The target is an Asp23/Gls24 family envelope stress response protein.

Target sequence: MGSNGALGAVRVANEVIASIAALAACEMEGVSGMDEAAARHFGDWVRRQTAHRGVRVQVEADRSIHLEVFITVDSEAKLSEVASAVQGNVVEATERMLGLEVGEVNVFVSSIAFAR

Starting binder sequence: SPNLDVLPDEENPEAYEGFRLMRALHVAIVERAREQGASEERLARLKAMAEKIMRDFARDFGLEIRQ

Backbone model:
Amino acid sequence: MGSNGALGAVRVANEVIASIAALAACEMEGVSGMDEAAARHFGDWVRRQTAHRGVRVQVEADRSIHLEVFITVDSEAKLSEVASAVQGNVVEATERMLGLEVGEVNVFVSSIAFAR
Amino acid sequence: SPNLDVLPDEENPEAYEGFRLMRALHVAIVERAREQGASEERLARLKAMAEKIMRDFARDFGLEIRQ
Repeated sequence: MGSNGALGAVRVANEVIASIAALAACEMEGVSGMDEAAARHFGDWVRRQTAHRGVRVQVEADRSIHLEVFITVDSEAKLSEVASAVQGNVVEATERMLGLEVGEVNVFVSSIAFAR
Repeated sequence: SPNLDVLPDEENPEAYEGFRLMRALHVAIVERAREQGASEERLARLKAMAEKIMRDFARDFGLEIRQ
């Protein structure tokens, strides 16, 4: 077995998925950034261990991808509209750019950024 | 911005290919945002985030940044 066999490939894949999802989320108007702290602190311990860049990645037994995306939203944005846009764009990026099947994307607006 | 790149890594070829994929995809995402009218400030933040992600990935997987 090489130094980066099957386990190394899984770790790389999850990091790439999380990174692309984070970029797709930040592409959306109203998103100030990713909330990495929230992804590491809320929810059960097992899910928290899958967090990368404010995105939790779980590959299901049927190989579909479950994502939890934690975002910081601008104080003047409409939270539900931003969350919906983020969800749609993360699905599109994951499926079309990475060629993966998305089972679910859950978006959590976990913090608000106030303008100066 | 400069093209961030890494040296090939025969001990970790998956990480090398993952980096190259992320670089190609980050370029595509930035261009899509530009075509959709993203402000220069938002584009700059997106580019900075992409660069940070790629540098962190290279560090985490032991890939050597090409000078």

All structures here are computed models of the binder with its target, and all binding outcomes are predictions drawn from them, not measurements.

## Design 1: Arg32Glu

Arg32, in the binder's first helix, forms a salt bridge with target Glu27 and a hydrogen bond to target Asn89. Reversing its charge with Arg32Glu is predicted to impair binding, so the starting sequence remains the baseline, the best design so far. Glu32 pairs with target Arg96 instead. That bridge probably does not repay the lost interactions, and the replacement also brings a negative charge near acidic Glu27.

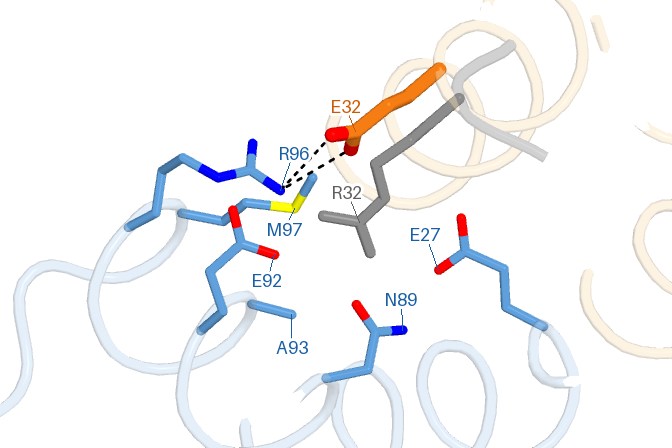
Arg32Glu near target Glu27, Asn89 and Arg96, with the old side chain in gray, the new one in orange and target residues in blue. Here and below, any dashes link polar atoms that lie close in one sampled model; only those that persist from model to model count as bonds in the text.

## Design 2: Glu11Met/Met22Leu

Binder Glu11 lies in a loop and only grazes target Asn4, while Met22, in the first helix, rests against target Val16. Together, Glu11Met/Met22Leu is predicted to improve binding and becomes the baseline. Met11 has no lasting contact with the target, but Leu22 settles against target Ser19 and Ile20. A better fit of the branched leucine against this helix is the likelier explanation, although neither replacement is tested alone.

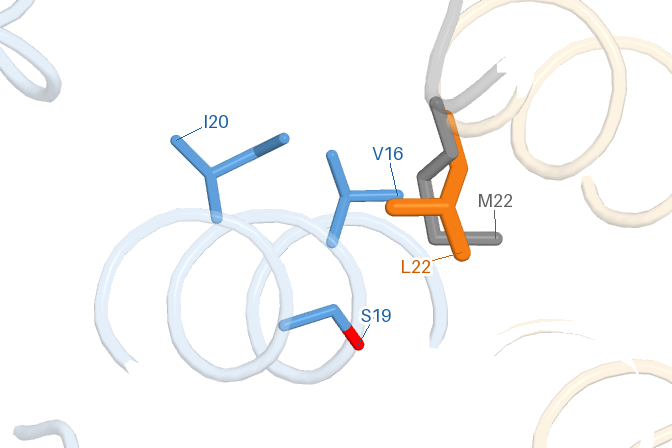
Met22Leu with target Val16, Ser19 and Ile20.

## Design 3: Phe61Tyr

Phe61Tyr adds a hydroxyl to a ring in the binder's second helix that lies against target Arg11, Val12 and Glu15. The replacement is predicted to impair binding and is dropped. Tyr61 stays on Val12 and Glu15 and gains a hydrogen bond to the latter, but leaves Arg11. The site may prefer a wholly nonpolar side chain, since a hydroxyl must shed water to enter an interface.

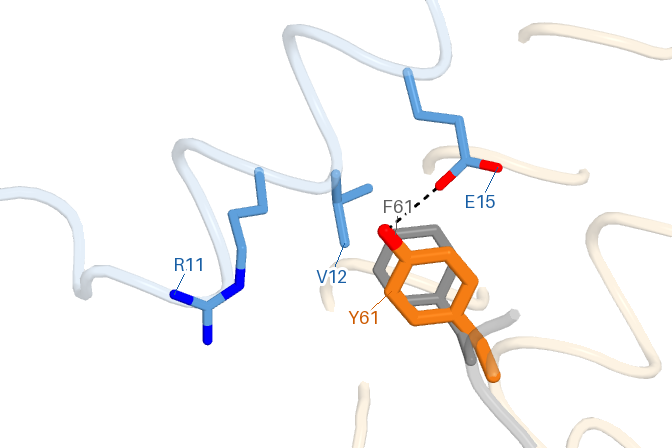
Phe61Tyr beside target Arg11, Val12 and Glu15.

## Design 4: Asp60Tyr

Asp60, in the binder's second helix, forms a salt bridge with target Arg53 but also sits against the like charge of target Glu15. With Asp60Tyr, predicted binding is about the same, and the baseline stands. Tyr60 makes a hydrogen bond to target Arg11. This bond and the relief of repulsion may roughly offset the lost bridge.

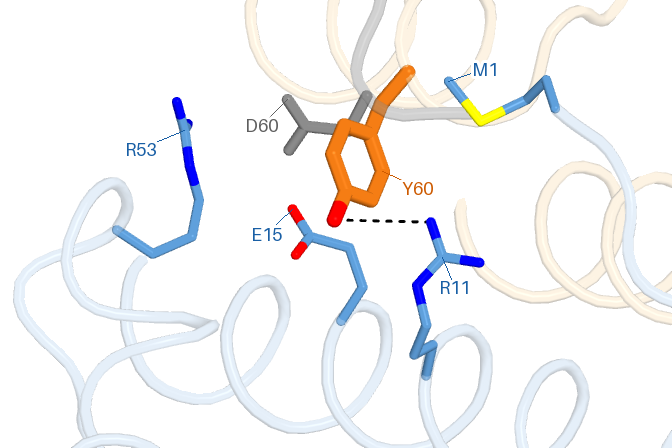
Asp60Tyr among target Arg11, Glu15 and Arg53.

## Design 5: Arg59Lys

Arg59Lys exchanges one positive side chain for another at a position in the binder's second helix that has no persistent target contact. It is predicted to improve binding and joins the baseline. Lys59 does not engage the target either. Elsewhere, binder Glu14 meets target Val12 and binder Leu22 and Leu25 reach target Leu23, while binder Ile29 and Arg32 give up some contacts. These shifts do not clearly explain the gain.

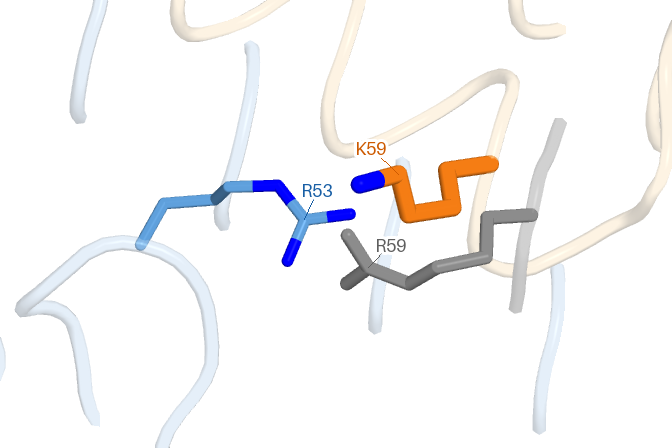
Arg59Lys shown with target Arg53.

## Design 6: Asp56Val

Binder Asp56, in the second helix, leans on target Arg53 and shares a backbone hydrogen bond with it, while lying near the like charge of target Glu36. Asp56Val is predicted to impair binding, so aspartate stays. Val56 only brushes target His52 and Arg53. Losing the hold on Arg53 probably costs more than removing the repulsion saves, and valine's β-branching is also poorly suited to a helix.

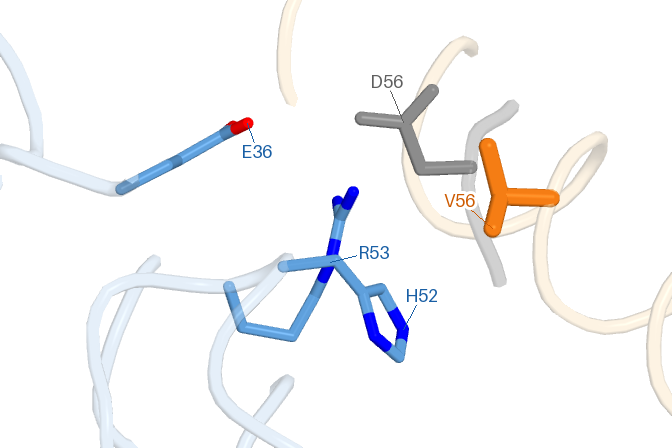
Asp56Val near target Glu36, His52 and Arg53.

## Design 7: Arg42Glu/Asp56Leu

Both replacements fall in the binder's second helix. Arg42 hydrogen-bonds to the backbone of target Glu27 and lies along target Glu29 in a salt bridge, and Asp56 contacts target Arg53. Arg42Glu/Asp56Leu is predicted to impair binding severely and is discarded. The model cannot place this binder reliably, so there are no new contacts to interpret, and this design alone cannot show which replacement is responsible.

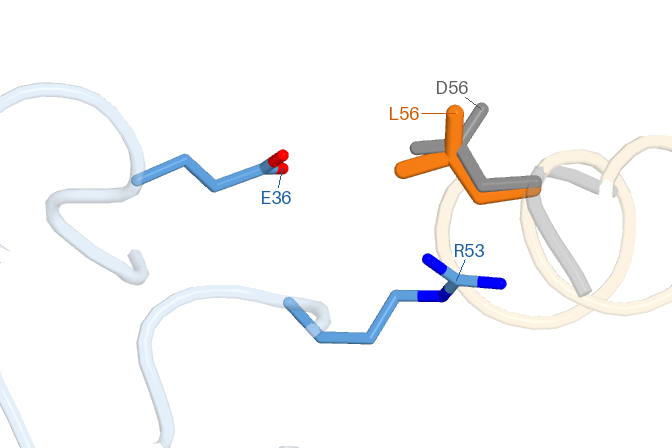
Asp56Leu with target Glu36 and Arg53, the variant superimposed on the earlier design's pose.

## Design 8: Glu14Met/Arg45Leu

Glu14Met/Arg45Leu makes two charged binder positions nonpolar. Glu14, in the first helix, touches target Val12, and Arg45, in the second, forms a salt bridge with target Asp74. Binding is predicted to change little, and neither replacement is kept. Met14 rests on target Ala9, while Leu45 skims target Cys26, Val31 and Ser32. The bridge to Asp74 seems dispensable, unless gains elsewhere mask its loss.

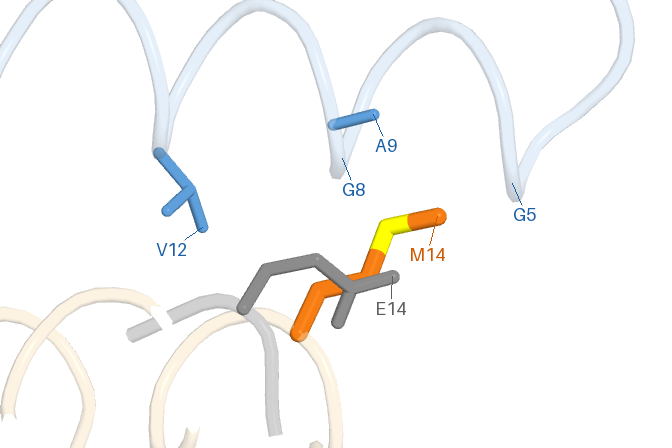
Glu14Met alongside target Gly5, Gly8, Ala9 and Val12.

## Design 9: Leu21Ile/Arg42Gly

Binder Leu21, in the first helix, makes only glancing contact with target Val16, Met97 and Leu98, whereas binder Arg42 engages target Glu27 and Glu29. Leu21Ile/Arg42Gly is predicted to impair binding greatly, leaving the baseline in place. Ile21 just reaches Val16, and Gly42 has no regular partner. Glycine and isoleucine both favor helices less than the residues they replace, so the binder's own structure may suffer, but their effects cannot be separated.

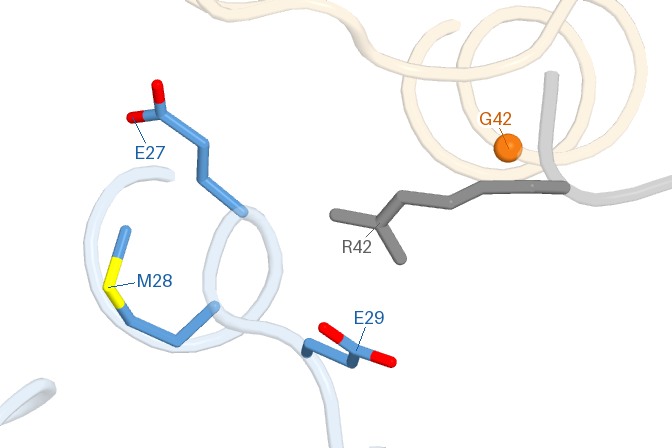
Arg42Gly opposite target Glu27, Met28 and Glu29.

## Design 10: Arg42Pro/Phe57Ile

Arg42Pro/Phe57Ile alters two distant parts of the binder's second helix, where Arg42 meets target Glu27 and Glu29 and Phe57 covers target Glu15 and Val16. The pair is predicted to impair binding sharply and is not adopted. No dependable arrangement of the complex emerges. Proline could distort the helix, and isoleucine could fail to cover the surface that the ring does, so either may contribute.

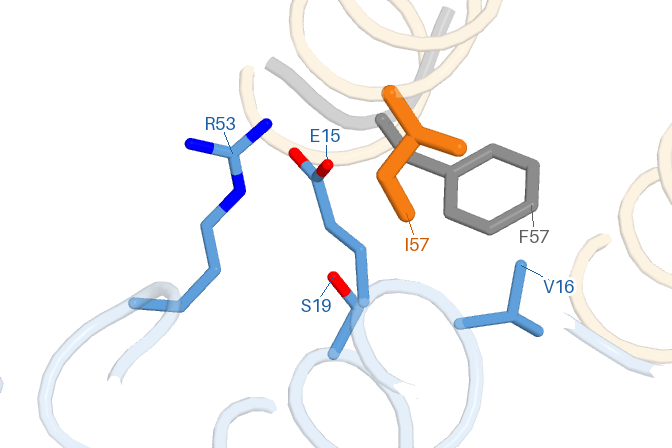
Phe57Ile with target Glu15, Val16, Ser19 and Arg53.

## Design 11: Ile29Arg/Ala50Tyr

Ile29, in the binder's first helix, sits against target Leu23 and Glu27, and Ala50, in the second, lightly touches the same leucine. Enlarging both with Ile29Arg/Ala50Tyr is predicted to impair binding, and the baseline holds. Arg29 forms salt bridges with target Glu27 and Glu92 and a hydrogen bond to Asn89, but approaches the target's positive Arg96. Tyr50 presses on Leu23. Repulsion or crowding may outweigh the added polar contacts.

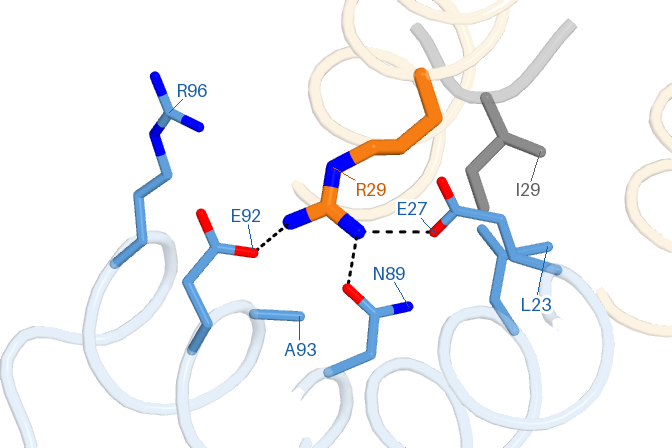
Ile29Arg surrounded by target Leu23, Glu27, Asn89, Glu92 and Arg96.

## Design 12: Ala50Leu

Ala50Leu puts a larger nonpolar group where the binder's alanine just reaches target Leu23. This is predicted to impair binding by a wide margin, so alanine is retained. Leu50 does make fuller contact with Leu23, but binder Leu22 shifts from target Ser19 and Ile20 to Val16. Bulk at position 50 probably disturbs how the helices sit on the target, which would also fit the result with tyrosine.

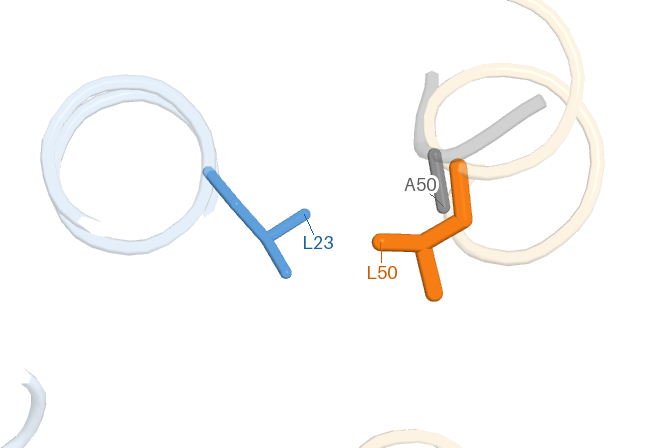
Ala50Leu next to target Leu23, the old binder superimposed on the new pose.

## Design 13: Asp56Gln/Phe61Gln

Binder Asp56 contacts target Arg53, and binder Phe61 lies across target Arg11, Val12 and Glu15. Asp56Gln/Phe61Gln is predicted to impair binding strongly and is set aside. Gln56 preserves the packing and backbone hydrogen bond with Arg53, whereas Gln61 trades the ring's packing for a hydrogen bond to Glu15. As with tyrosine, a polar group at position 61 looks unfavorable, though the paired change leaves the cause uncertain.

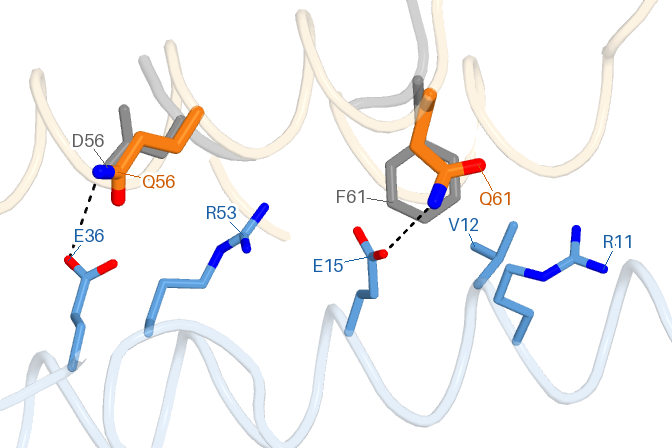
Asp56Gln/Phe61Gln with target Arg11, Val12, Glu15, Glu36 and Arg53.

## Design 14: Arg42Glu

Here Arg42Glu stands alone, reversing the charge of the binder residue that bonds to target Glu29 and the backbone of target Glu27. Predicted binding is essentially unchanged, and the baseline keeps arginine. Glu42 has no stable target contact, which suggests that the arginine's interactions add little. The large loss in design 7 therefore points to Asp56Leu, alone or in combination. Those in designs 9 and 10 more likely reflect helix disruption or the accompanying replacements.

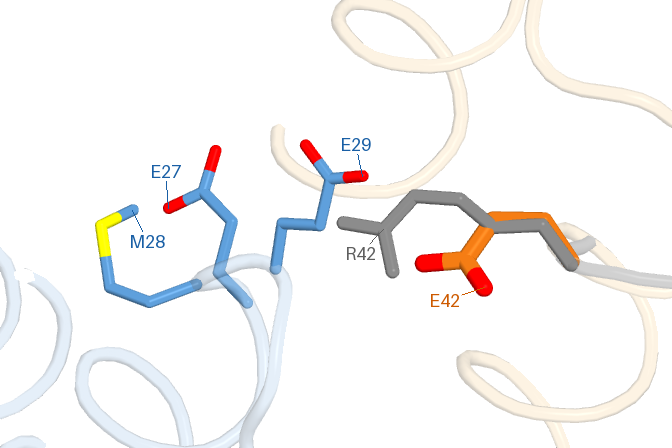
Arg42Glu near target Glu27, Met28 and Glu29.

## Design 15: Ala15Ile

Ala15, early in the binder's first helix, is in marginal contact with target Val12. Ala15Ile is predicted to impair binding heavily and is not carried forward. Ile15 now lies against Val12, while binder Glu14 moves from there to target Ala9, and binder Leu22 and Leu25 lose target Leu23. The larger side chain may act as a wedge where the two proteins approach closely.

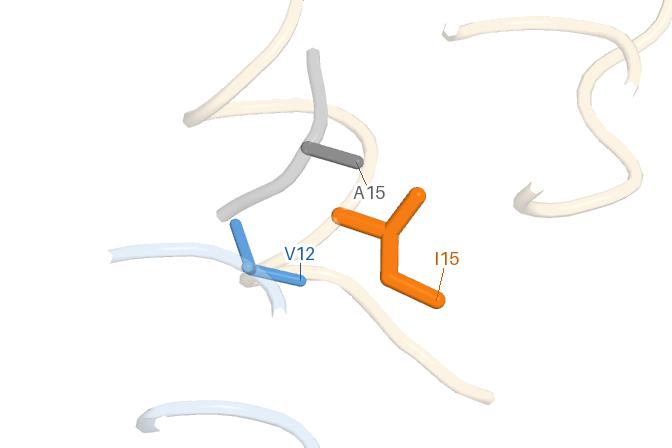
Ala15Ile facing target Val12.

## Design 16: Arg45Leu

Arg45Leu, now by itself, replaces the binder arginine that pairs with target Asp74. It is predicted to leave binding much as it was, so the baseline does not change. Leu45 rests against target Ser32. In agreement with design 8, the salt bridge appears to be worth little, or no more than the packing that replaces it.

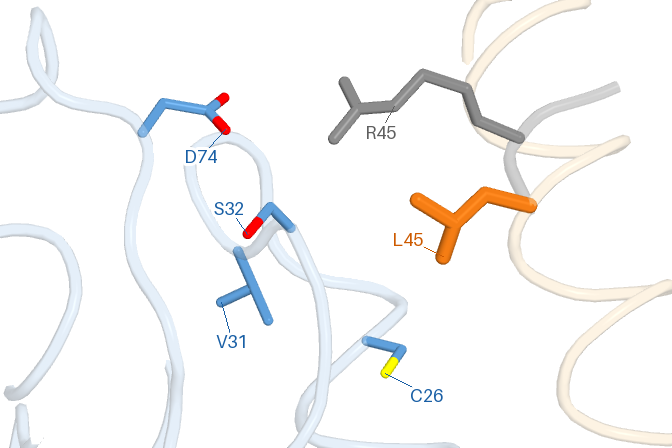
Arg45Leu among target Cys26, Val31, Ser32 and Asp74.

## Design 17: Ile29Ser

Ile29Ser places a small polar residue in the binder's first helix, where isoleucine touches target Leu23 and Glu27. The replacement is predicted to improve binding, and this design becomes the baseline. Ser29 leaves Leu23 but stays against Glu27 and forms a hydrogen bond with it. A compact hydroxyl donor is plausibly a better neighbor for that carboxylate than a hydrocarbon, and it lacks the bulk and charge that arginine brings here.

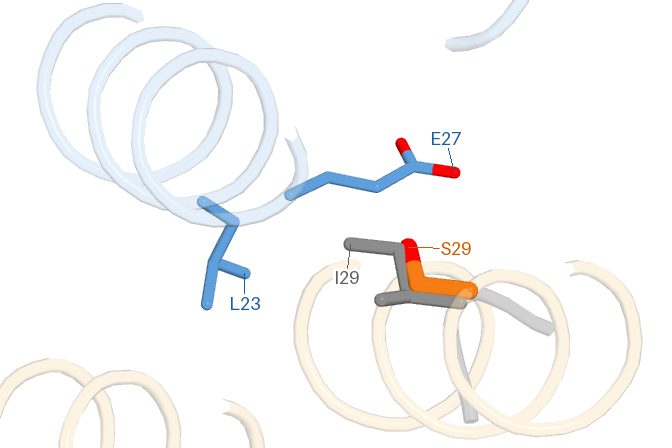
Ile29Ser beside target Leu23 and Glu27.

## Design 18: Asp60Gln/Phe61Met

Binder Asp60 is attracted to target Arg53 and repelled by target Glu15, and its neighbor Phe61 covers target Arg11, Val12 and Glu15. Asp60Gln/Phe61Met has no clear effect on predicted binding and is not kept. Gln60 only skirts Arg11, Glu15 and Arg53, while Met61 maintains packing with Val12 and Glu15. Methionine may supply enough nonpolar surface to stand in for the ring, although the two replacements could be offsetting each other.

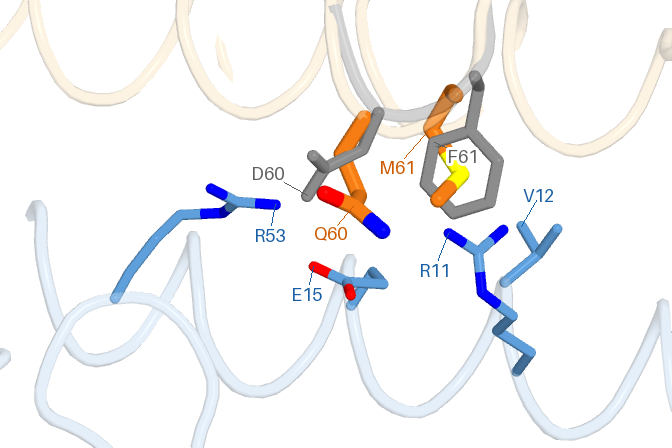
Asp60Gln/Phe61Met with target Arg11, Val12, Glu15 and Arg53.

## What this target wants from a binder

The best design overall is design 17, which carries Glu11Met/Met22Leu/Ile29Ser/Arg59Lys. It is predicted to bind far better than the starting binder, and its interface is modeled with confidence.

Final binder sequence: SPNLDVLPDEMNPEAYEGFRLLRALHVASVERAREQGASEERLARLKAMAEKIMRDFAKDFGLEIRQ

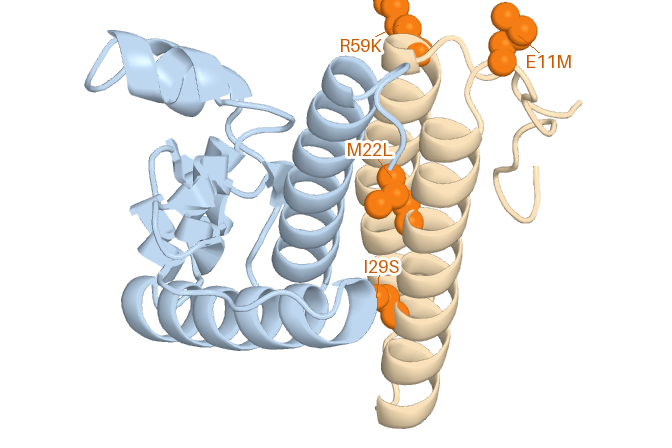
The whole final complex, with the target in pale blue, the binder in pale orange and the side chains that differ from the start as orange spheres.

The predictions favor two binder helices that lay nonpolar side chains along the target helix spanning Arg11 to Glu27. At the center, binder Leu22, Leu25 and Ile53 cover the patch around target Ser19, Ile20 and Leu23, and binder Met49 extends the packing to target Cys26. Of these positions, only 22 is varied. Binder Phe57 and Phe61 cover the end around target Val12, Glu15 and Val16. Position 61 appears to need a sizable nonpolar residue, with methionine a possible alternative and tyrosine and glutamine disfavored despite their hydrogen bonds.

Around target Glu27, the models favor a small hydrogen-bond donor at binder position 29 and arginine over glutamate at 32. Near target Arg53, they favor aspartate over nonpolar residues at binder position 56. Lysine is preferred to arginine at 59, for no evident reason. Binder positions 14, 42, 45 and 60 are more tolerant, even where a replacement removes a salt bridge.

The predictions argue against enlarging binder Ala15 or Ala50, whose light contacts probably reflect a close fit with little room to fill. Glycine or proline at binder position 42 and loss of the Phe57 ring are also best avoided, although that evidence comes only from paired replacements.